The target is a DUF5348 domain-containing protein from Chloroflexota, and this sequence may be just one domain of it: MKRLVELYRPGCPVEILLQGWDGAAWCPGRVVAQAHPGVWVQVEDGGRWFVTNGRRIRPRPGTEAHDEPG
The binder is a 91-residue minibinder, starting from: SSDYSSIRIIIDPEDDDEDAAAFAQILSPDIVAAIKQIAKEVAKEFGGAAITAKPEKKGGSIYLTFQFPKKHKKLQEELLKKLTKLFKKLQ

Backbone model:
């Protein structure tokens, strides 16, 4: 029931938790594809990341209900 | 480098989710070989493009990074497609 592909759809603005040199940081991105057990996320200033752990991904604040087309 | 792009896979052996925990066990020698073979196949499709696949251990997790030249616009999508297909077979 709480599979990542059920929680995070393509287009969903997210943050993912990545380990850097000085510790972990939440990096903004957007879900671009789903492939159970995980989701592909495009990081805003980075590459694409495949995330399978729900502890590494969260919705971006203030974006839950209303996606603005532009 | 600005001439290269990447895709990365994070494997978390600490996952309590059954499906994610099964995925975390995919680093068997057979699966690593399959991942490397996929990189070779995609490199051939793009004229012998240099694709590196490097596993790194960071903070108890494994990061698998593929690096490839940016000039091959469809290369990333082909890598994504083949890797996704492999991962679906593991389920």
């Amino acid at each position: 029931m709480k599979r990542l592909v059920e929680l995070y759809r393509p287009g969903c603005p997210v943050e993912i938790l990545l380990q850097g040199w000085d510790g972990a940081a939440w990096c903004p991105g957007r879900v671009v594809a789903q492939a159970h057990p995980g989701v592909w996320v495009q990081v805003e200033d980075g590459g694409r990341w495949f995330v399978t752990n729900g502890r590494r991904i969260r919705p971006r604040p203030g974006t839950e209900a209303h996606d603005e087309p532009g | 480098s600005s001439d290269y792009s990447s895709i990365r896979i994070i494997i978390d052996p600490e996952d309590d989710d059954e499906d994610a925990a099964a995925f975390a066990q995919i680093l068997s020698p057979d699966i690593v070989a399959a991942i490397k073979q996929i990189a070779k196949e995609v490199a051939k499709e793009f004229g012998g493009a240099a694709i590196t696949a490097k596993p790194e251990k960071k903070g108890g997790s494994i990061y698998l990074t593929f690096q490839f030249p940016k000039k091959h616009k469809k290369l990333q999508e082909e890598l994504l497609k083949k890797l996704t297909k492999l991962f679906k077979k593991l389920q």
Every structure and every outcome below is computed: complexes were predicted and their interfaces scored, and nothing was measured at the bench.

The first mutant is R8L + D16A + D19K + E77R. In the starting binder, Arg8 on the first strand makes backbone H-bonds with target Arg48 and Phe50 and lies against Trp49. Asp16, in a loop, only grazes Arg55. Asp19 on the first helix H-bonds His36, and Glu77 on the third helix forms a salt bridge with Arg48. Predicted classification: strongly affinity-reducing, so the starting design stays the current lead. The model doesn't settle on a reliable pose, so there are no new contacts to read. One likely contributor is E77R, which swaps a negative partner of Arg48 for a positive one, but the four substitutions can't be separated.

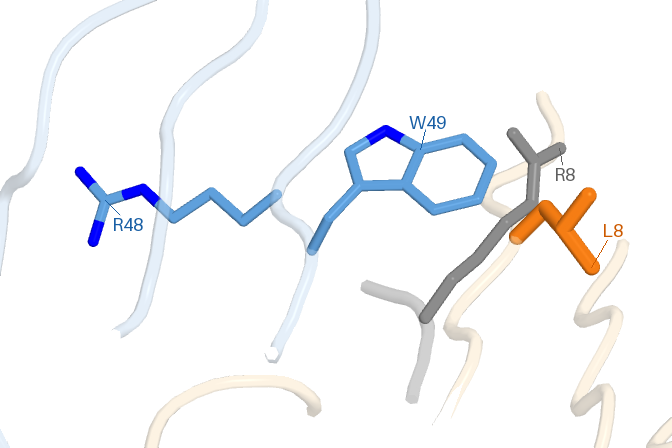
Close-up of R8L with target Arg48 and Trp49; the old side chain is gray, the new one orange and the target blue. In every panel, a dashed line is a polar contact in that particular model; the discussion ignores those that don't recur across predictions.

Next is D12E + S61I + L80A. Asp12, at the end of the first strand, has a salt bridge with target Arg56 and also touches Asn53. Ser61 on the third strand H-bonds Arg56, and Leu80 on the third helix covers Trp40 and Arg48. In this mutant the predicted bond with the target is weaker than in the current lead, which stands. The pose is again unreliable. Isoleucine can't replace serine's side-chain H-bond and alanine offers less surface than leucine, so either could plausibly hurt.

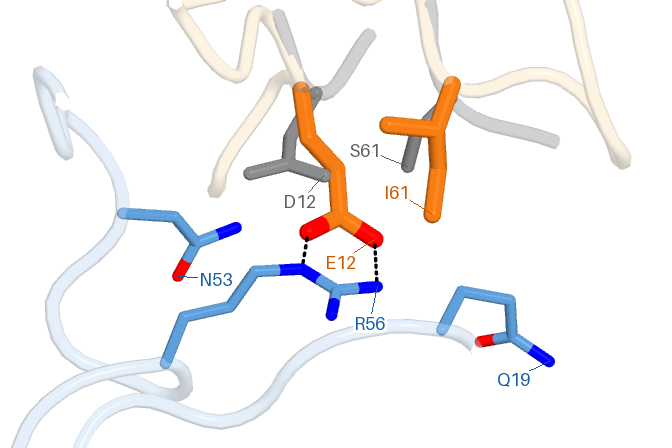
Close-up of D12E and S61I, with target Gln19, Asn53 and Arg56.

Now I9P + D16E + A20I + Y63V. Ile9 on the first strand sits on target Phe50, while Asp16 and Ala20 make only marginal contact, with Arg55 and with Pro37 and Thr52. Tyr63 on the third strand H-bonds the backbone of Gln19 and lies on Trp49. This mutant is predicted to bind the target much less tightly than the current lead, so nothing carries forward. No trustworthy pose comes out. Proline generally fits badly inside a strand, which may be a large part of it, though valine also lacks tyrosine's hydroxyl and ring.

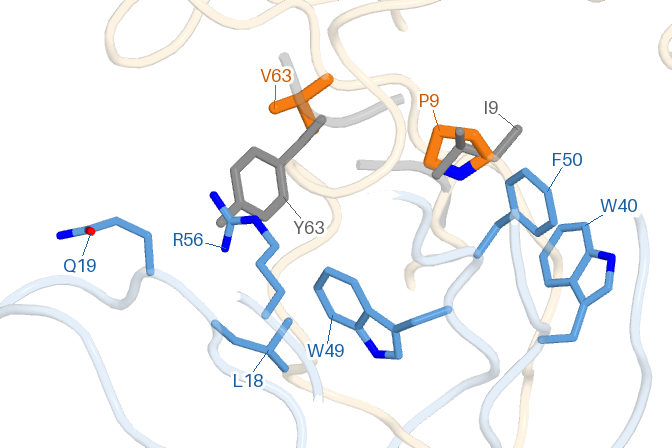
Close-up of I9P and Y63V, the variant laid onto the earlier design's pose, with target Leu18, Gln19, Trp40, Trp49, Phe50 and Arg56.

P13L + Q76D comes next. Pro13 is in a loop with no lasting contact to the target. Gln76, on the third helix, rests on target Arg48. If the binder takes on this pair, its engagement with the target will likely be enhanced, and the mutant becomes the current lead. Asp76 now forms a salt bridge with Arg48, while Leu13 still touches nothing. The new pairing of opposite charges is the likely reason, though P13L came along with it.

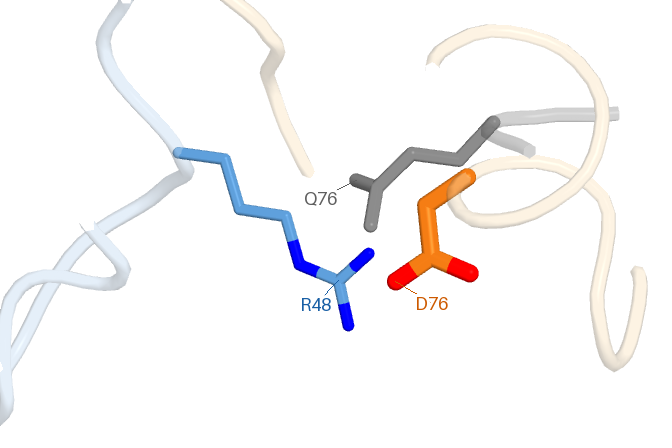
Close-up of Q76D beside target Arg48.

D3Y is a single substitution near the N-terminus, at a loop residue that doesn't reach the target. Carrying it, the binder is predicted to bind better than the current lead, and it takes over. Tyr3 doesn't reach the target either, and the one change listed is a loss: binder Phe87 no longer touches target Trp40. The contacts don't explain this gain.

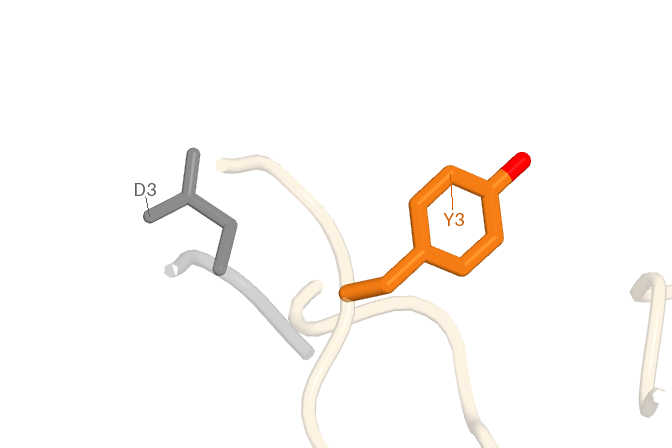
Close-up of D3Y, the old binder laid onto the new pose, with no target residue close enough to be drawn.

F23L + K57N + Q67I + P69S follows. Phe23 on the first helix packs into target Pro37, Phe50 and Thr52; the other three residues, on the second and third strands, have no steady contact. On the target: probable large impairment, and the current lead is kept. The predicted pose is too uncertain to show what Leu23 does. Leucine is smaller and lacks the aromatic ring, so a poorer fit there is a fair guess, but not an isolated one.

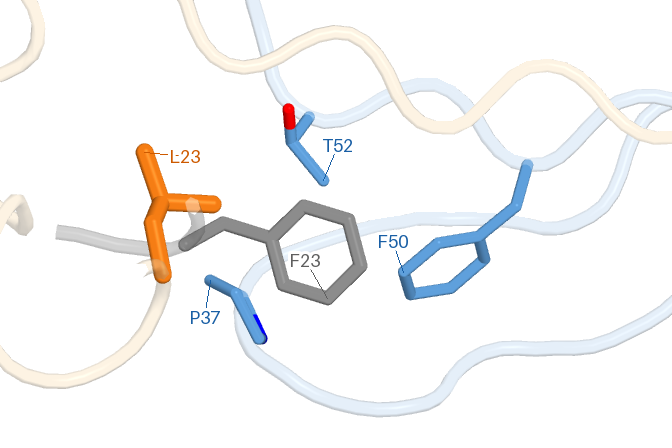
Close-up of F23L, with target Pro37, Phe50 and Thr52.

A22I is tested alone. Ala22 is on the first helix, without a steady target contact of its own. Predicted classification: affinity-neutral, so the current lead is unchanged. Ile22 does pack on target Pro37. Nearby, binder Asp19 H-bonds the backbone of Leu4 and Ala20 makes a backbone H-bond with Thr52. Those extra contacts evidently don't add up to a predicted gain.

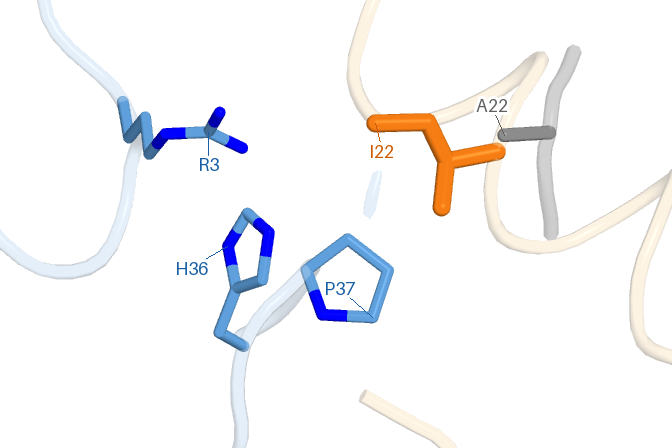
Close-up of A22I, with target Arg3, His36 and Pro37.

Then I10P + D16L + Y63V. Ile10 on the first strand packs on target Trp49 and Arg56 and makes a backbone H-bond with Phe50. Asp16 now has a salt bridge with Arg55. Tyr63 contacts Gln19 and Trp49 and H-bonds both the Gln19 backbone and Arg56. The predicted bond with the target is far weaker than in the current lead, which remains. There's no dependable pose. Proline in the pairing strand is a likely problem, and leucine can't keep the charge pairing with Arg55.

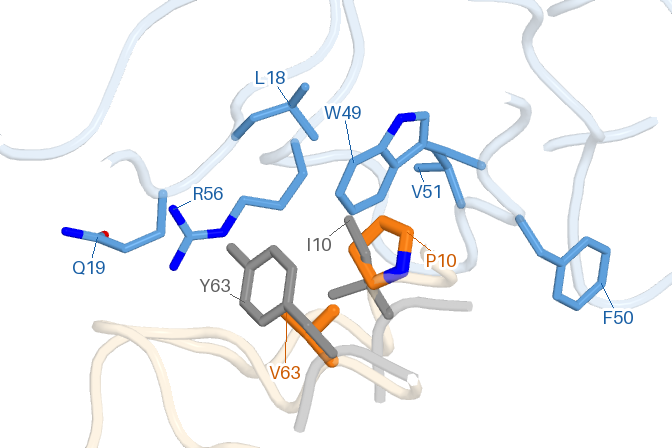
Close-up of I10P and Y63V, with target Leu18, Gln19, Trp49, Phe50, Val51 and Arg56.

R8I + D15P + K36F returns to position 8, where Arg8 still has its backbone H-bonds with target Arg48 and Phe50 and its packing on Trp49. Asp15 (loop) and Lys36 (second helix) make no steady contact. This mutant is predicted to bind the target more tightly than the current lead, and replaces it. Ile8 keeps every one of those contacts, and the other two new residues still touch nothing. A nonpolar side chain plausibly suits Trp49, and a positive charge near Arg48 is gone, but the contact list alone doesn't account for the gain.

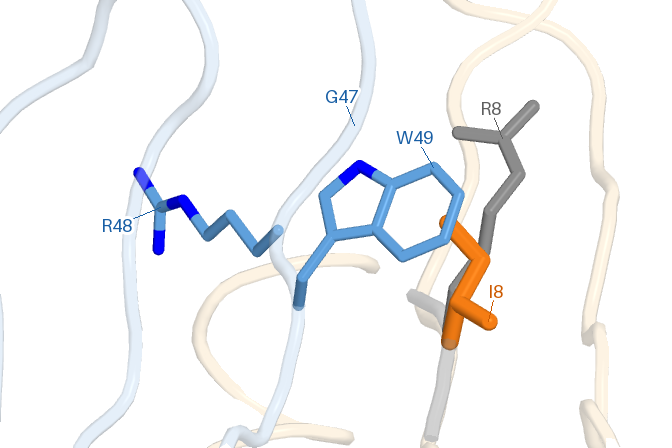
Close-up of R8I, with target Gly47, Arg48 and Trp49.

The next mutant is I10T + T84N. Ile10 has the contacts described above; Thr84 on the third helix packs on target Ala35 and H-bonds Trp40. With both substitutions, engagement will likely be preserved, and the current lead stays. Thr10 keeps Trp49 and the backbone H-bond and adds a side-chain H-bond to the Phe50 backbone, but loses Arg56. Asn84 does what Thr84 did. Elsewhere, Ser61 and Tyr63 lose their H-bonds to Arg56, and Lys88 leaves Ala35. Gains and losses may simply offset.

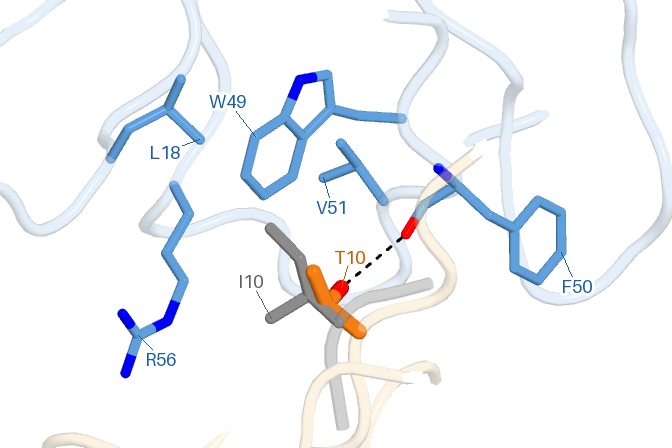
Close-up of I10T, with target Leu18, Trp49, Phe50, Val51 and Arg56.

I10M + D16F + D76E + E77R changes Ile10 again, along with Asp16, which is salt-bridged to target Arg55, and Asp76 and Glu77, which in this lead only brush Arg48. Carrying these, the binder is predicted to bind worse than the current lead, which is retained. Met10 keeps the old contacts and adds Leu18. Glu76 forms a salt bridge with Arg48, Arg77 has no steady contact, and Phe16 packs on Arg55 without the salt bridge. Ile8 gains Gly47 and Phe87 gains Trp40, while Tyr63 loses its Arg56 H-bond. Losing the charge pairing at position 16 is one plausible cost.

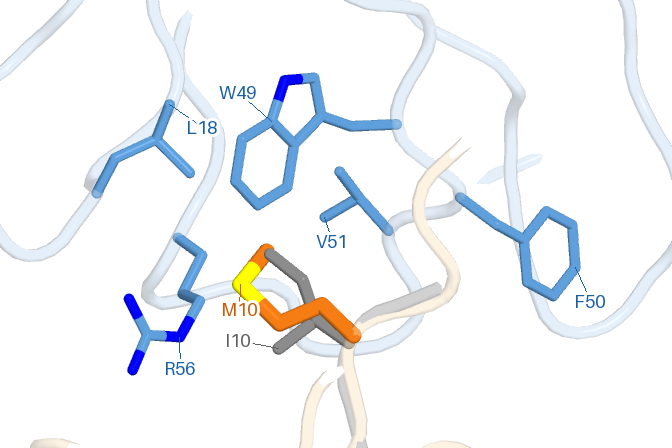
Close-up of I10M, with target Leu18, Trp49, Phe50, Val51 and Arg56.

D16Q + D19H + S61Y + F87W alters Asp16 (salt bridge to target Arg55), Asp19 (now on Pro37), Ser61 (H-bond to Arg56) and Phe87 on the third helix (packed on Phe50). On the target: probable large impairment, with no change of lead. No pose is reliable enough to read. Glutamine is polar but uncharged, so it can't keep the salt bridge; how much that matters beside the other three is unknown.

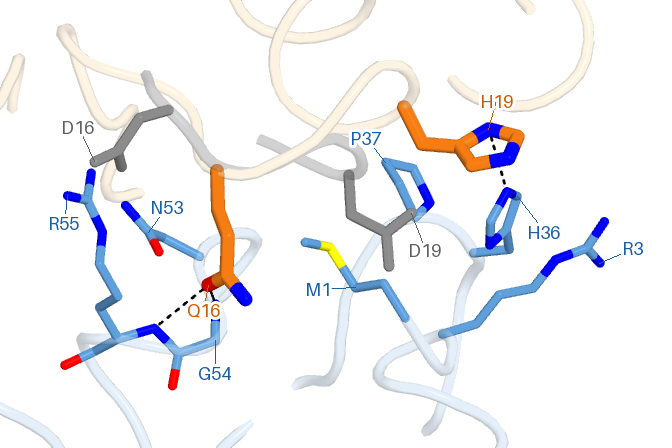
Close-up of D19H and D16Q, with target Met1, Arg3, His36, Pro37, Asn53, Gly54 and Arg55.

I11V + D16E + K54R + L80I is a set of close relatives. Ile11 (first strand) and Lys54 (second strand) have no steady contact, Asp16 pairs with target Arg55, and Leu80 covers Trp40 and Arg48. Predicted classification: affinity-enhancing, and this becomes the current lead. Glu16 keeps the salt bridge and Ile80 keeps both contacts; Val11 and Arg54 remain off the target. Ile10 gains Val51, and Asp19 trades Pro37 for His36. Tyr63 loses its Arg56 H-bond and Lys88 loses Ala35. Keeping charge and bulk fits the result, but doesn't say which substitution helps.

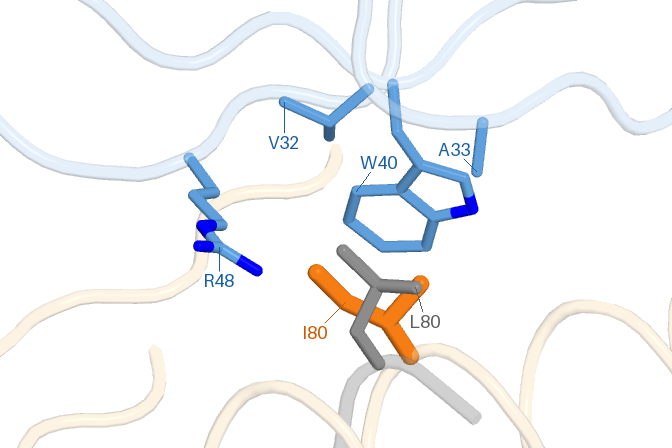
Close-up of L80I, with target Val32, Ala33, Trp40 and Arg48.

I8A + L83N + T84K + F87V goes after the packing. Ile8 lies on target Trp49, with backbone H-bonds to Arg48 and Phe50. On the third helix, Leu83 sits on Trp40, Thr84 packs on Ala35 and H-bonds Trp40, and Phe87 covers Ala35 and Phe50. The predicted bond with the target is far weaker than in the current lead, which holds. The pose can't be trusted. Three nonpolar side chains are made smaller or polar here, so lost hydrophobic contact is the likely theme.

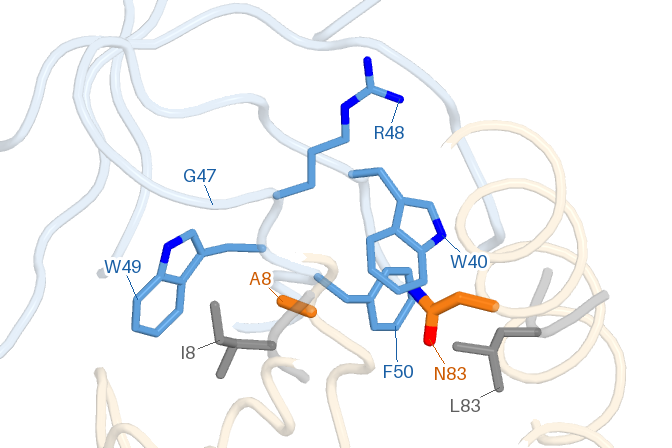
Close-up of I8A and L83N, the variant laid onto the earlier design's pose, with target Trp40, Gly47, Arg48, Trp49 and Phe50.

I10T + K73E + E77D brings back threonine at 10, where Ile10 now packs on target Trp49, Val51 and Arg56 and has its backbone H-bond with Phe50. Lys73 (loop) touches nothing, and Glu77 grazes Arg48. This mutant is predicted to bind the target much less tightly than the current lead, so it's dropped. Thr10 keeps Trp49 and H-bonds the Phe50 backbone through its side chain, but its own backbone H-bond and the other packing are gone. Asp77 gains a salt bridge with Arg48, Ile7 reaches Arg48, and Asp17 reaches Asn53 and the Gly54 backbone. Asp12 loses its packing on Asn53 and Arg56, and Asp19 leaves His36. Less nonpolar contact at 10 may contribute, though threonine came out even in its earlier pairing.

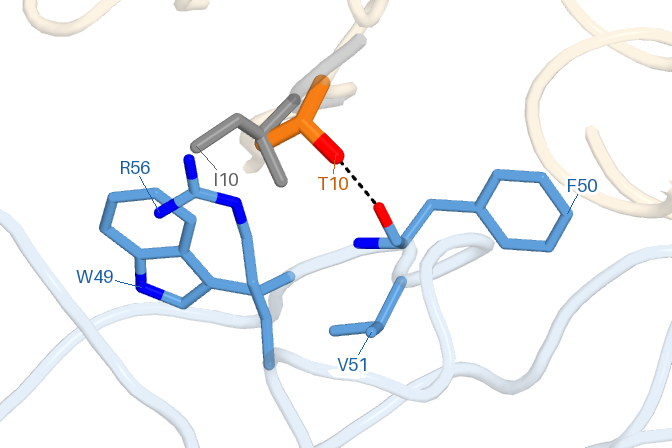
Close-up of I10T, with target Trp49, Phe50, Val51 and Arg56.

I10R + D19G + E77Q changes the same Ile10, plus Asp19, which touches target His36, and Glu77, still grazing Arg48. If the binder takes these on, its engagement will likely be impaired, and the current lead stays. Arg10 packs on Arg56, a like charge, and loses Trp49, Val51 and the backbone H-bond. Gly19 barely meets Pro37 and Thr52, and Gln77 grazes Arg48 as before. Ile9 gains Trp40 and Asp17 gains Asn53 and the Gly54 backbone, but Asp12 loses its packing and Ser61 its Arg56 H-bond. Putting positive charge beside Arg56 is the likeliest fault.

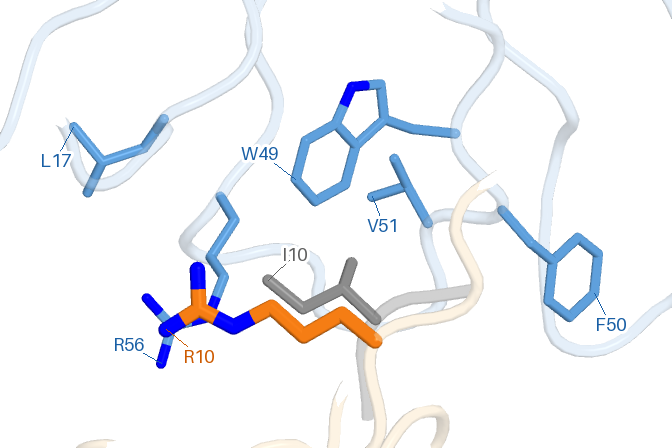
Close-up of I10R, with target Leu17, Trp49, Phe50, Val51 and Arg56.

The best design overall is the I11V + D16E + K54R + L80I mutant, which also carries P13L, Q76D, D3Y, R8I, D15P and K36F. It's predicted to be far better than the start: SSYYSSIIIIVDLEPEDEDAAAFAQILSPDIVAAIFQIAKEVAKEFGGAAITARPEKKGGSIYLTFQFPKKHKKLDEELIKKLTKLFKKLQ

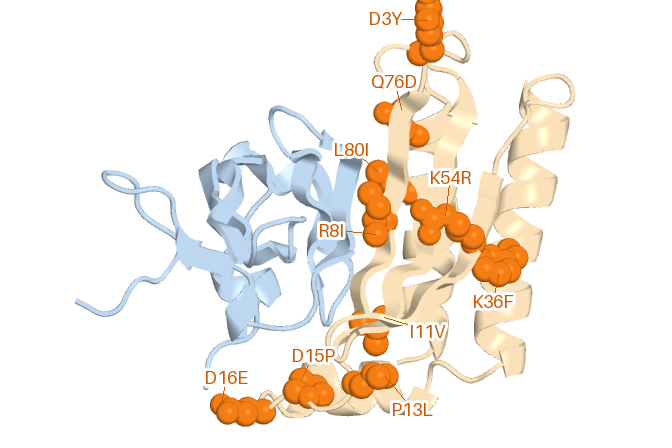
The whole final complex, target pale blue and binder pale orange, with side chains that differ from the start as orange spheres.

So what do the predictions favor against this target? First, a nonpolar first strand. Ile7 to Ile10 cover target Trp40, Trp49 and Phe50, with backbone H-bonds to Arg48 and Phe50. Avoid proline there. Position 10 looks best as isoleucine: threonine tied once and lost badly once, and methionine and arginine lost in mixed sets.

Second, acids facing the target's arginines: Asp12 for Arg56, Glu16 (or Asp) for Arg55, Asp76 for Arg48. Uncharged replacements at 16 appear only in losing sets, as does arginine at 77.

Third, bulky nonpolar side chains on the helices: Phe23, Leu or Ile at 80, Leu83 and Phe87. Trimming them always came with a loss, though never in isolation. Keep Tyr63 and Ser61 for their polar contacts around Gln19 and Arg56; Thr84 seems to tolerate asparagine. Finally, more contacts don't guarantee a gain, as A22I shows, and D3Y helps in the prediction for reasons the interface doesn't reveal.